User: A phenylalanine lies among valine and leucine side chains at the site on this target, a bacterial SCP2 domain-containing protein. The binder is an 87-residue minibinder.

Target: MSASEFLNMLPPAYDAEAADGAEGTVQLNVSTPAYVVLTSDGLTVHDGTAADPDVTLIASDEDLISVLRGDLDGVEAFLAGKLQVEGDLQLAKDIPTFFNKDQLA

Starting binder: HYSPEEQALYERVKKEFLDYVIELMLLQNELQKASGEERERIKREMRELIAETYRYLYENAKKLGMLEEFIRKMDDFVANYLPAAYE

Here is the predicted structure of the unmutated complex.
């Protein structure tokens, strides 16, 4: 599964209650860069590079998918050099908790 | 390689270690934005938490021969990511 196919699964899996009002723009620098925007209305996915993202995640497609599915711990990925984070580290830490994992399988 | 009980212990130590690491990463991020007295306060908090992390590992990671593994990971993390705590 490509990262872009996976990212289209995120809006229906997004649990706004779990996100507790988190808002912001998350840049995903994977093989084909994309960004997601979090608002009170939900999550939207966009191609390319955001002008001023709150946080940037840099990873391979498979490592990003693994982290968001809960198959790979984000801190463990960082220590292994599989994930780099620039910007709002707290938002980055929380992002995997915003999704219904059953819908990302 | 481990029994179910031994695997559970390993996973608990790993989880606690990773929890210490994320807290130190958050303090490092705050330190990058801080100056003056606030910067010095954050440095003290980081040094205290680093010491606490090593104490936890020494006390809890000796079983199953895992201490060397976690100490090496912590040494590498401190050296590569947290040197400003000691400047």
């Amino acid at each position: 599964m490509s990262a872009s196919e996976f990212l289209n699964m995120l809006p229906p899996a997004y649990d706004a209650e779990a996100a507790d009002g988190a808002e912001g723009t998350v840049q995903l620098n994977v093989s084909t860069p994309a960004y997601v925007v979090l608002t009170s209305d939900g999550l939207t996915v966009h191609d390319g590079t955001a002008a001023d993202p709150d946080v940037t995640l840099i990873a391979s497609d498979e490592d990003l998918i693994s982290v968001l599915r809960g198959d790979l711990d984000g801190v463990e990925a960082f220590l292994a050099g599989k994930l780099q984070v620039e910007g709002d580290l707290q938002l980055a830490k929380d992002i995997p908790t915003f999704f219904n994992k059953d819908q990302l399988a | 390689h481990y029994s179910p009980e031994e695997q559970a212990l390993y996973e608990r130590v790993k989880k606690e270690f990773l929890d210490y690491v994320i807290e130190l990463m958050l303090l490092q991020n705050e330190l990058q934005k801080a100056s003056g007295e606030e910067r010095e306060r954050i440095k003290r908090e980081m040094r205290e938490l680093i010491a606490e992390t090593y104490r936890y590992l020494y006390e809890n990671a000796k079983k199953l021969g895992m201490l060397e593994e976690f100490i090496r990971k912590m040494d590498d993390f401190v050296a590569n990511y947290l040197p400003a705590a000691y400047e």

How do they meet?

Expert: All structures and binding outcomes here are computational estimates, and none has been measured. That phenylalanine is the target's Phe78, which forms a hydrophobic patch with Val75, Leu79 and Leu89. The binder's first helix lays Leu18, Val21, Ile22, Met25 and Leu26 across this area, while its Lys14 makes a salt bridge with target Glu76. From the binder's third helix, Phe77 meets target Leu79 and Tyr81 meets target Phe78.

User: Taking this design as the parent, what happens with binder Val21 to Tyr?

Expert: Predicted affinity decreases sharply. Val21 nestles against target Val75 and Leu79, whereas the mutant cannot be placed on the target reliably. A large aromatic ring probably does not fit the space that valine fills.

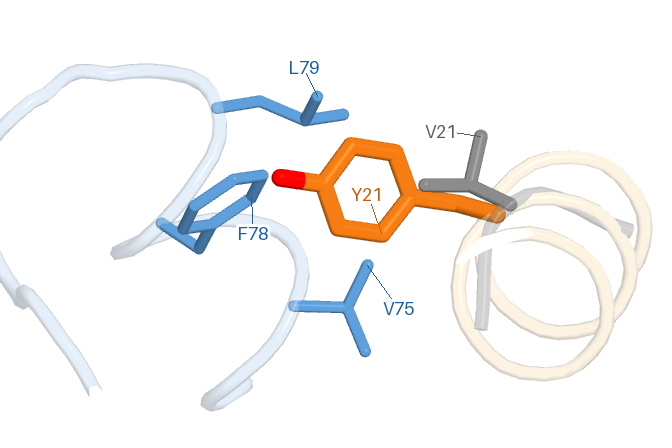
Val21 to Tyr, overlaid on the parent's pose near target Val75, Phe78 and Leu79, with the old side chain gray, the new one orange and target residues blue. Each close-up shows one of several predicted models, with close polar atoms joined by dashes; some don't hold up in repeat predictions, and the text doesn't count them.

User: And Asn29 to Gln, further along that helix?

Expert: This is a predicted gain, and the mutant becomes the parent. Asn29 only grazes target Gly87 and Leu89, but Gln29 hydrogen bonds to the backbone of both. The extra methylene seems to bring the amide within reach of the target's main chain.

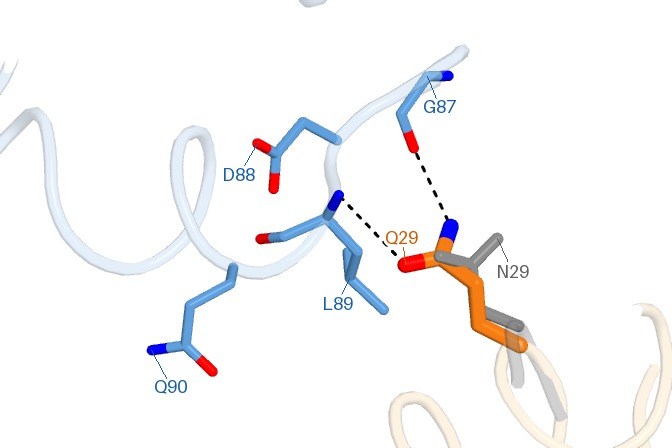
Asn29 to Gln, with target Gly87, Asp88, Leu89 and Gln90.

User: What about Leu18 to Met together with Gln29 to Arg?

Expert: The pair is expected to hurt badly, so the parent stays. Leu18 lies against target Asp73, Val75 and Glu76, and Gln29 supplies the backbone hydrogen bonds, but the mutant has no trustworthy pose. Methionine is more flexible than leucine, and arginine replaces a neutral amide with a longer, charged group. Either could be responsible.

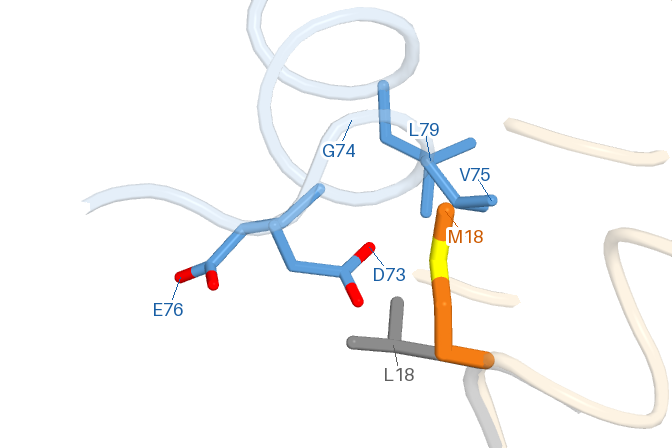
Leu18 to Met, overlaid on the parent's pose near target Asp73, Val75, Glu76 and Leu79.

User: How does Ile22 to Phe with Leu64 to Phe fare?

Expert: Predicted affinity increases greatly, and both substitutions pass into the new parent. Ile22 touches target Val75 and Lys93; Phe22 keeps those and extends to Leu89 and Gln90. Meanwhile, binder Leu26 loses contact with Gln90, and Gln29 gives up its hydrogen bond to Leu89 while keeping the one to Gly87.

Binder position 64 is in a loop and has no lasting target contact with either side chain. The broad ring at 22 is therefore the likelier cause, although this mutant cannot separate the two.

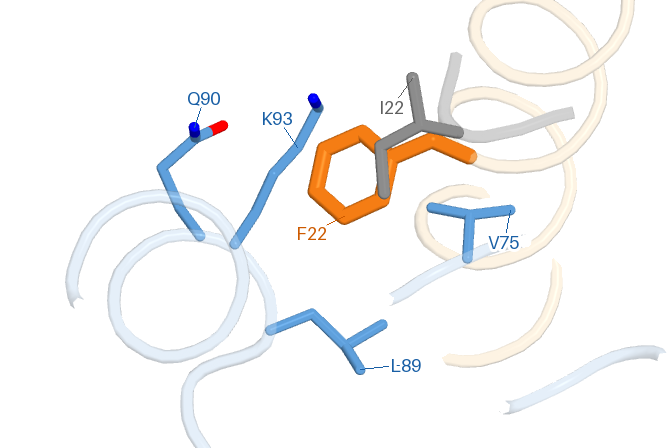
Ile22 to Phe, with target Val75, Leu89, Gln90 and Lys93.

User: What does Tyr86 to Phe do?

Expert: Predicted affinity stays about level, and the parent is kept. Neither ring engages the target from this end of the binder's third helix, so removing the hydroxyl takes nothing from the interface.

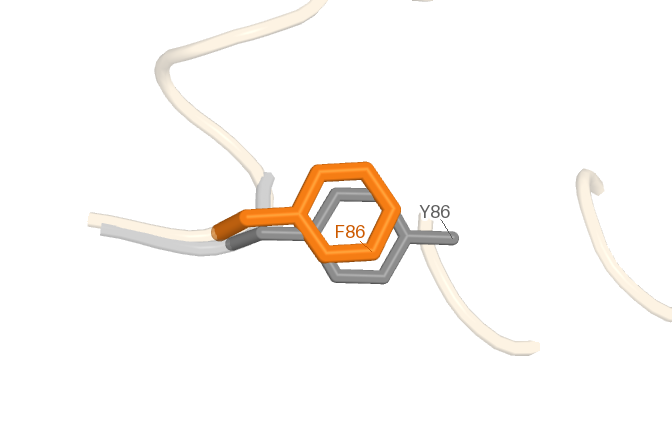
Tyr86 to Phe, with no target residue near enough to draw.

User: And His1 to Ser?

Expert: It is expected to make little difference and is not carried forward. The binder's first residue sits in a terminal loop, with no consistent target contact as either histidine or serine.

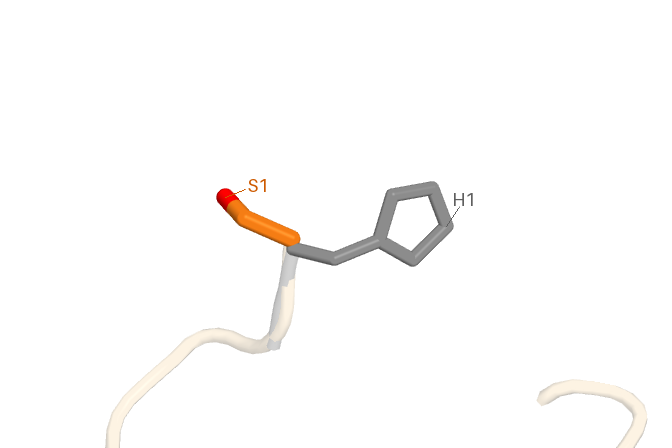
His1 to Ser, with no target residue within drawing range.

User: Suppose Met74 to Phe is combined with Pro83 to Ser.

Expert: There is no clear predicted gain or loss, so the parent stands. Both positions are in the binder's third helix, and neither holds a contact with the target before or after. Serine generally strains a helix less than proline does, but no benefit shows for this pair.

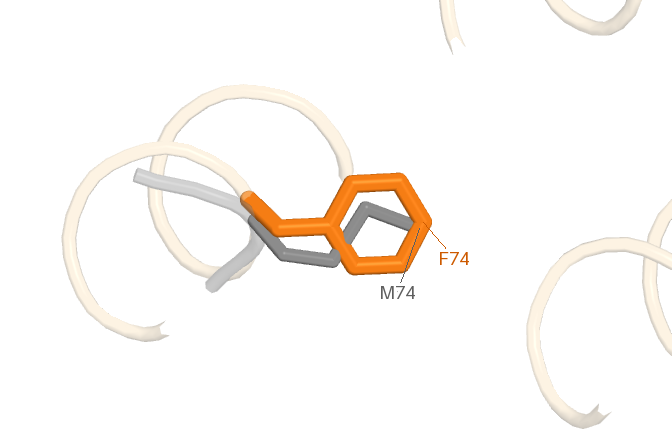
Met74 to Phe, with no target residue close enough to show.

User: What about Ala79 to Glu in the same helix?

Expert: The prediction is again essentially unchanged, and alanine stays. Neither side chain has a steady partner on the target, which probably explains why the added negative charge matters so little.

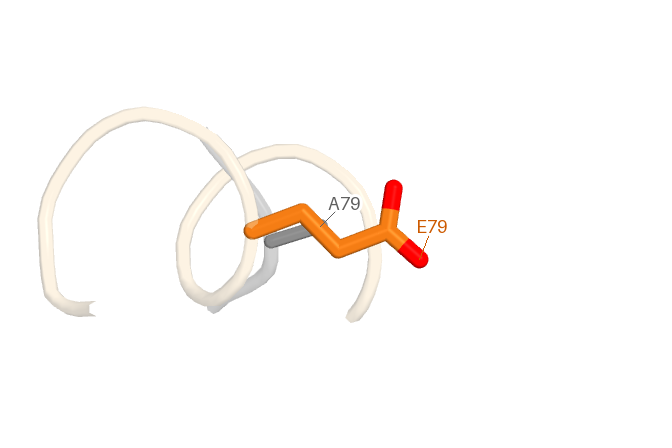
Ala79 to Glu, with no target residue nearby to draw.

User: Back in the first helix, how does Val21 to Met do?

Expert: It is expected to hurt, so valine is retained. Met21 still touches target Leu79 but loses Val75. The effect spreads: binder Phe17 comes away from target Leu79, and binder Phe77 from target Phe78. Although methionine is hydrophobic, its long, unbranched chain appears to suit this spot less well than a compact one.

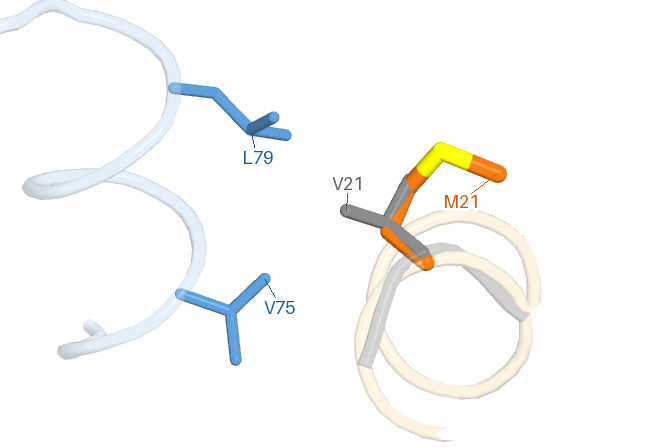
Val21 to Met, with target Val75 and Leu79.

User: And Val21 to Trp along with Phe22 to Arg?

Expert: That is a large predicted loss, and neither is kept. In the parent, these neighbours cover the target from Val75 and Leu79 across to Leu89, Gln90 and Lys93, while the mutant finds no dependable pose. Tryptophan may crowd the site, as tyrosine seems to, and arginine would put a positive charge near target Lys93. Their separate shares are unknown.

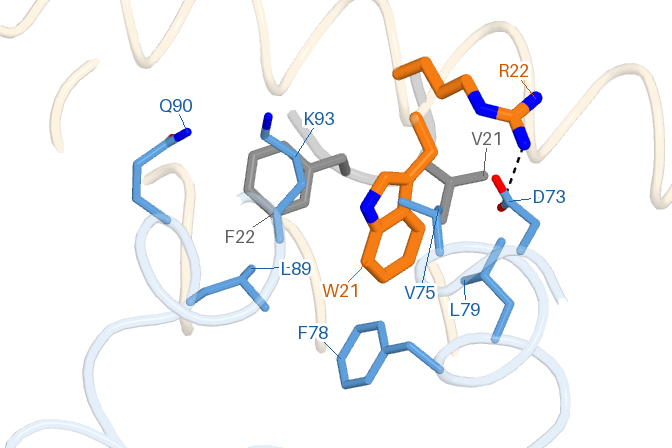
Val21 to Trp and Phe22 to Arg, with target residues including Val75, Phe78, Leu79, Leu89 and Lys93.

User: What comes of Leu26 to Ala with Gln29 to His?

Expert: Predicted affinity decreases, leaving the parent in place. Leu26 rests on target Leu89, which Ala26 scarcely reaches. His29 lies against target Gly87 and Leu89 but lacks glutamine's hydrogen bond to the Gly87 backbone. Binder Met25 also loses Leu89. The thinner hydrophobic cover, the missing hydrogen bond or both could account for the result.

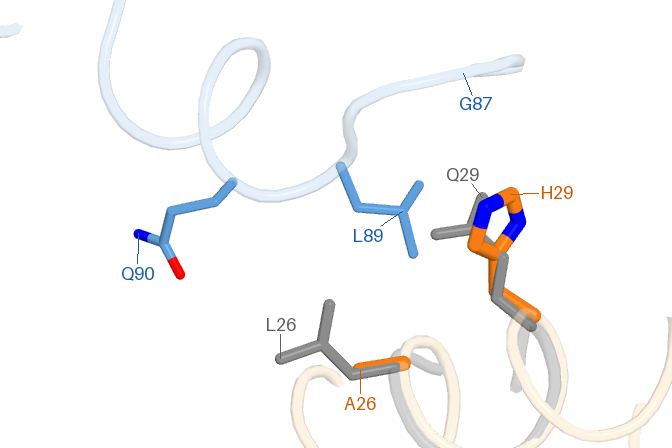
Leu26 to Ala and Gln29 to His, with target Gly87, Leu89 and Gln90.

User: And Met25 to Leu alone?

Expert: Its predicted effect is roughly neutral, and methionine remains. Met25 spans target Phe78 and Leu89, whereas the shorter Leu25 meets only Phe78. Binder Phe77 loses its contact with Phe78 as well. The contacts do not explain why these losses cost so little.

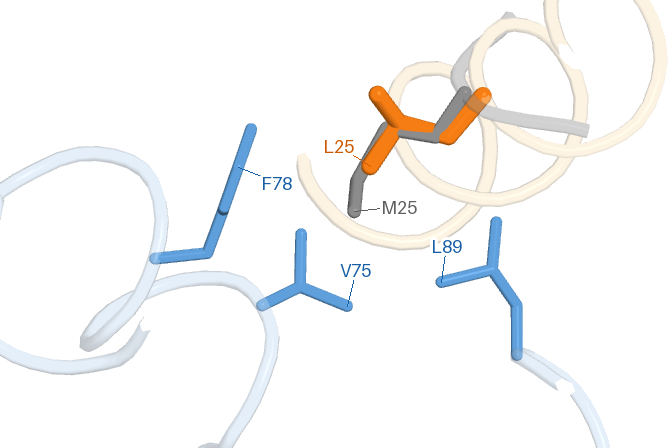
Met25 to Leu, with target Val75, Phe78 and Leu89.

User: What happens with Phe22 to Leu?

Expert: This one is a predicted loss, so the ring stays. Leu22 keeps target Val75 and Lys93 but falls short of Leu89 and Gln90, much like the original isoleucine. Because binder Phe64 is still present, this shows that the side chain at 22 matters to the prediction in its own right.

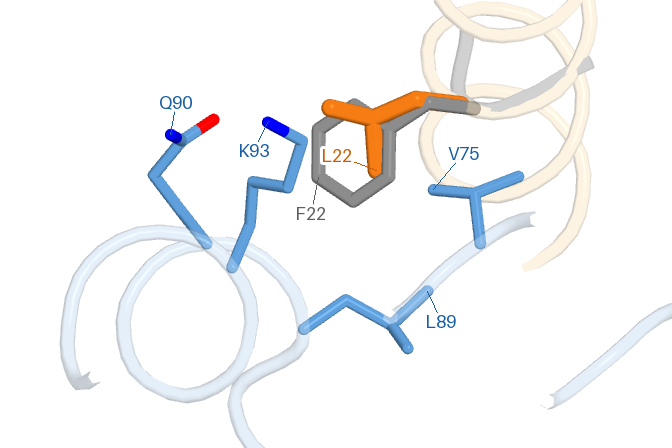
Phe22 to Leu, with target Val75, Leu89, Gln90 and Lys93.

User: And Phe22 to Met?

Expert: Methionine is also expected to hurt and is not adopted. It reaches target Val75, Leu89 and Lys93, missing only Gln90. Length alone thus seems insufficient: a flat, rigid ring probably fills this stretch of surface better than a slender, flexible chain.

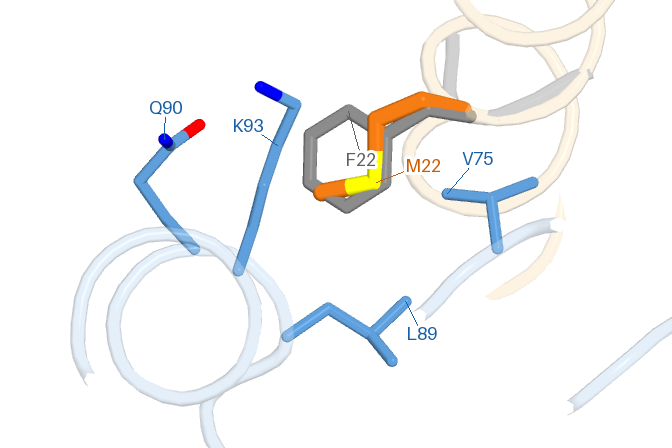
Phe22 to Met, with target Val75, Leu89, Gln90 and Lys93.

User: How about Val21 to Ile?

Expert: Predicted affinity holds about steady, and the parent is unchanged. Ile21 sits against target Val75 and Leu79 just as valine does. Both branch at the beta carbon, unlike methionine and the aromatic residues, which suggests that this position tolerates an extra carbon if the compact shape is preserved.

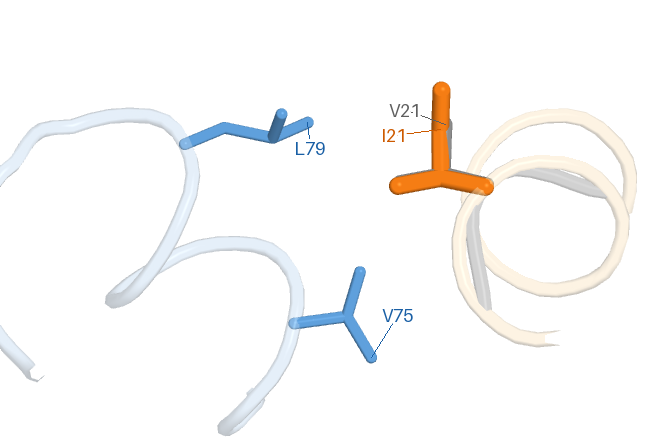
Val21 to Ile, with target Val75 and Leu79.

User: What about Phe22 to Gln with Phe77 to Asp?

Expert: Together they are expected to hurt severely, and neither is kept. The binder shifts to a different pose. There Gln22 touches target Leu89 and hydrogen bonds to the backbone of Gly87 and Leu89, leaving behind Val75, Gln90 and Lys93. Asp77 has no stable contact, whereas Phe77 lies against target Phe78 and Leu79. The new hydrogen bonds apparently cannot make up for removing both rings from a hydrophobic interface.

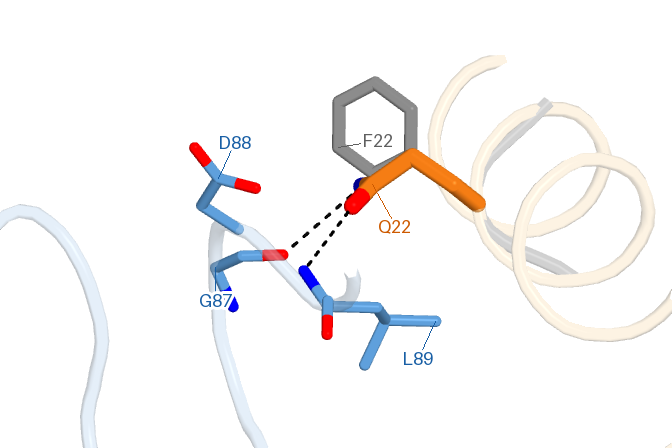
Phe22 to Gln, with the old binder overlaid on the new pose near target Gly87, Asp88 and Leu89.

User: Which design comes out best overall?

Expert: The one carrying Ile22 to Phe, Asn29 to Gln and Leu64 to Phe. Its predicted affinity is far above that of the starting binder, and its interface is modelled with confidence.

Final binder: HYSPEEQALYERVKKEFLDYVFELMLLQQELQKASGEERERIKREMRELIAETYRYLYENAKKFGMLEEFIRKMDDFVANYLPAAYE

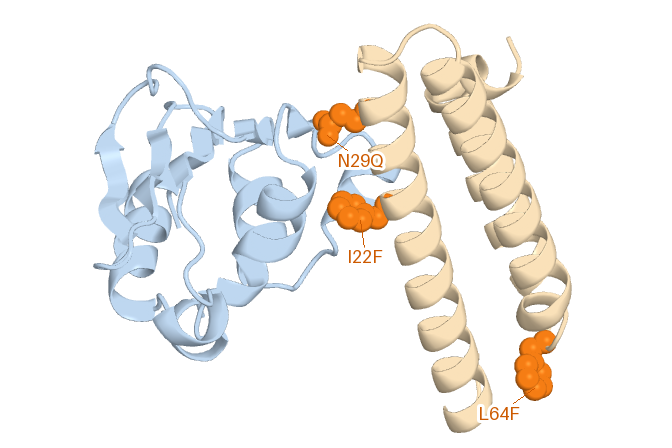
The whole final complex, with the target pale blue, the binder pale orange and the side chains that differ from the start as orange spheres.

User: So what does this target want from a binder?

Expert: The predictions favor a closely fitted hydrophobic helix face with polar contacts at its ends. Binder position 21 does best with valine or isoleucine against target Val75 and Leu79. Position 22 favors phenylalanine, reaching from Val75 to Leu89, Gln90 and Lys93. Position 25 accepts methionine or leucine against Phe78, and position 29 favors glutamine, whose amide reaches the target's backbone at Gly87.

The best design also keeps binder Phe17, Leu18, Leu26, Phe77 and Tyr81 around the hydrophobic patch, and Lys14 paired with target Glu76, though none of these is varied alone. Substitutions away from the interface, at binder positions 1, 74, 79, 83 and 86, make little predicted difference.

The predictions argue against long or aromatic side chains at 21 and smaller or more flexible ones at 22. They also disfavor, on the evidence of paired substitutions only, trading the interface rings for polar or charged groups, trimming Leu26, or replacing Gln29 with histidine or arginine.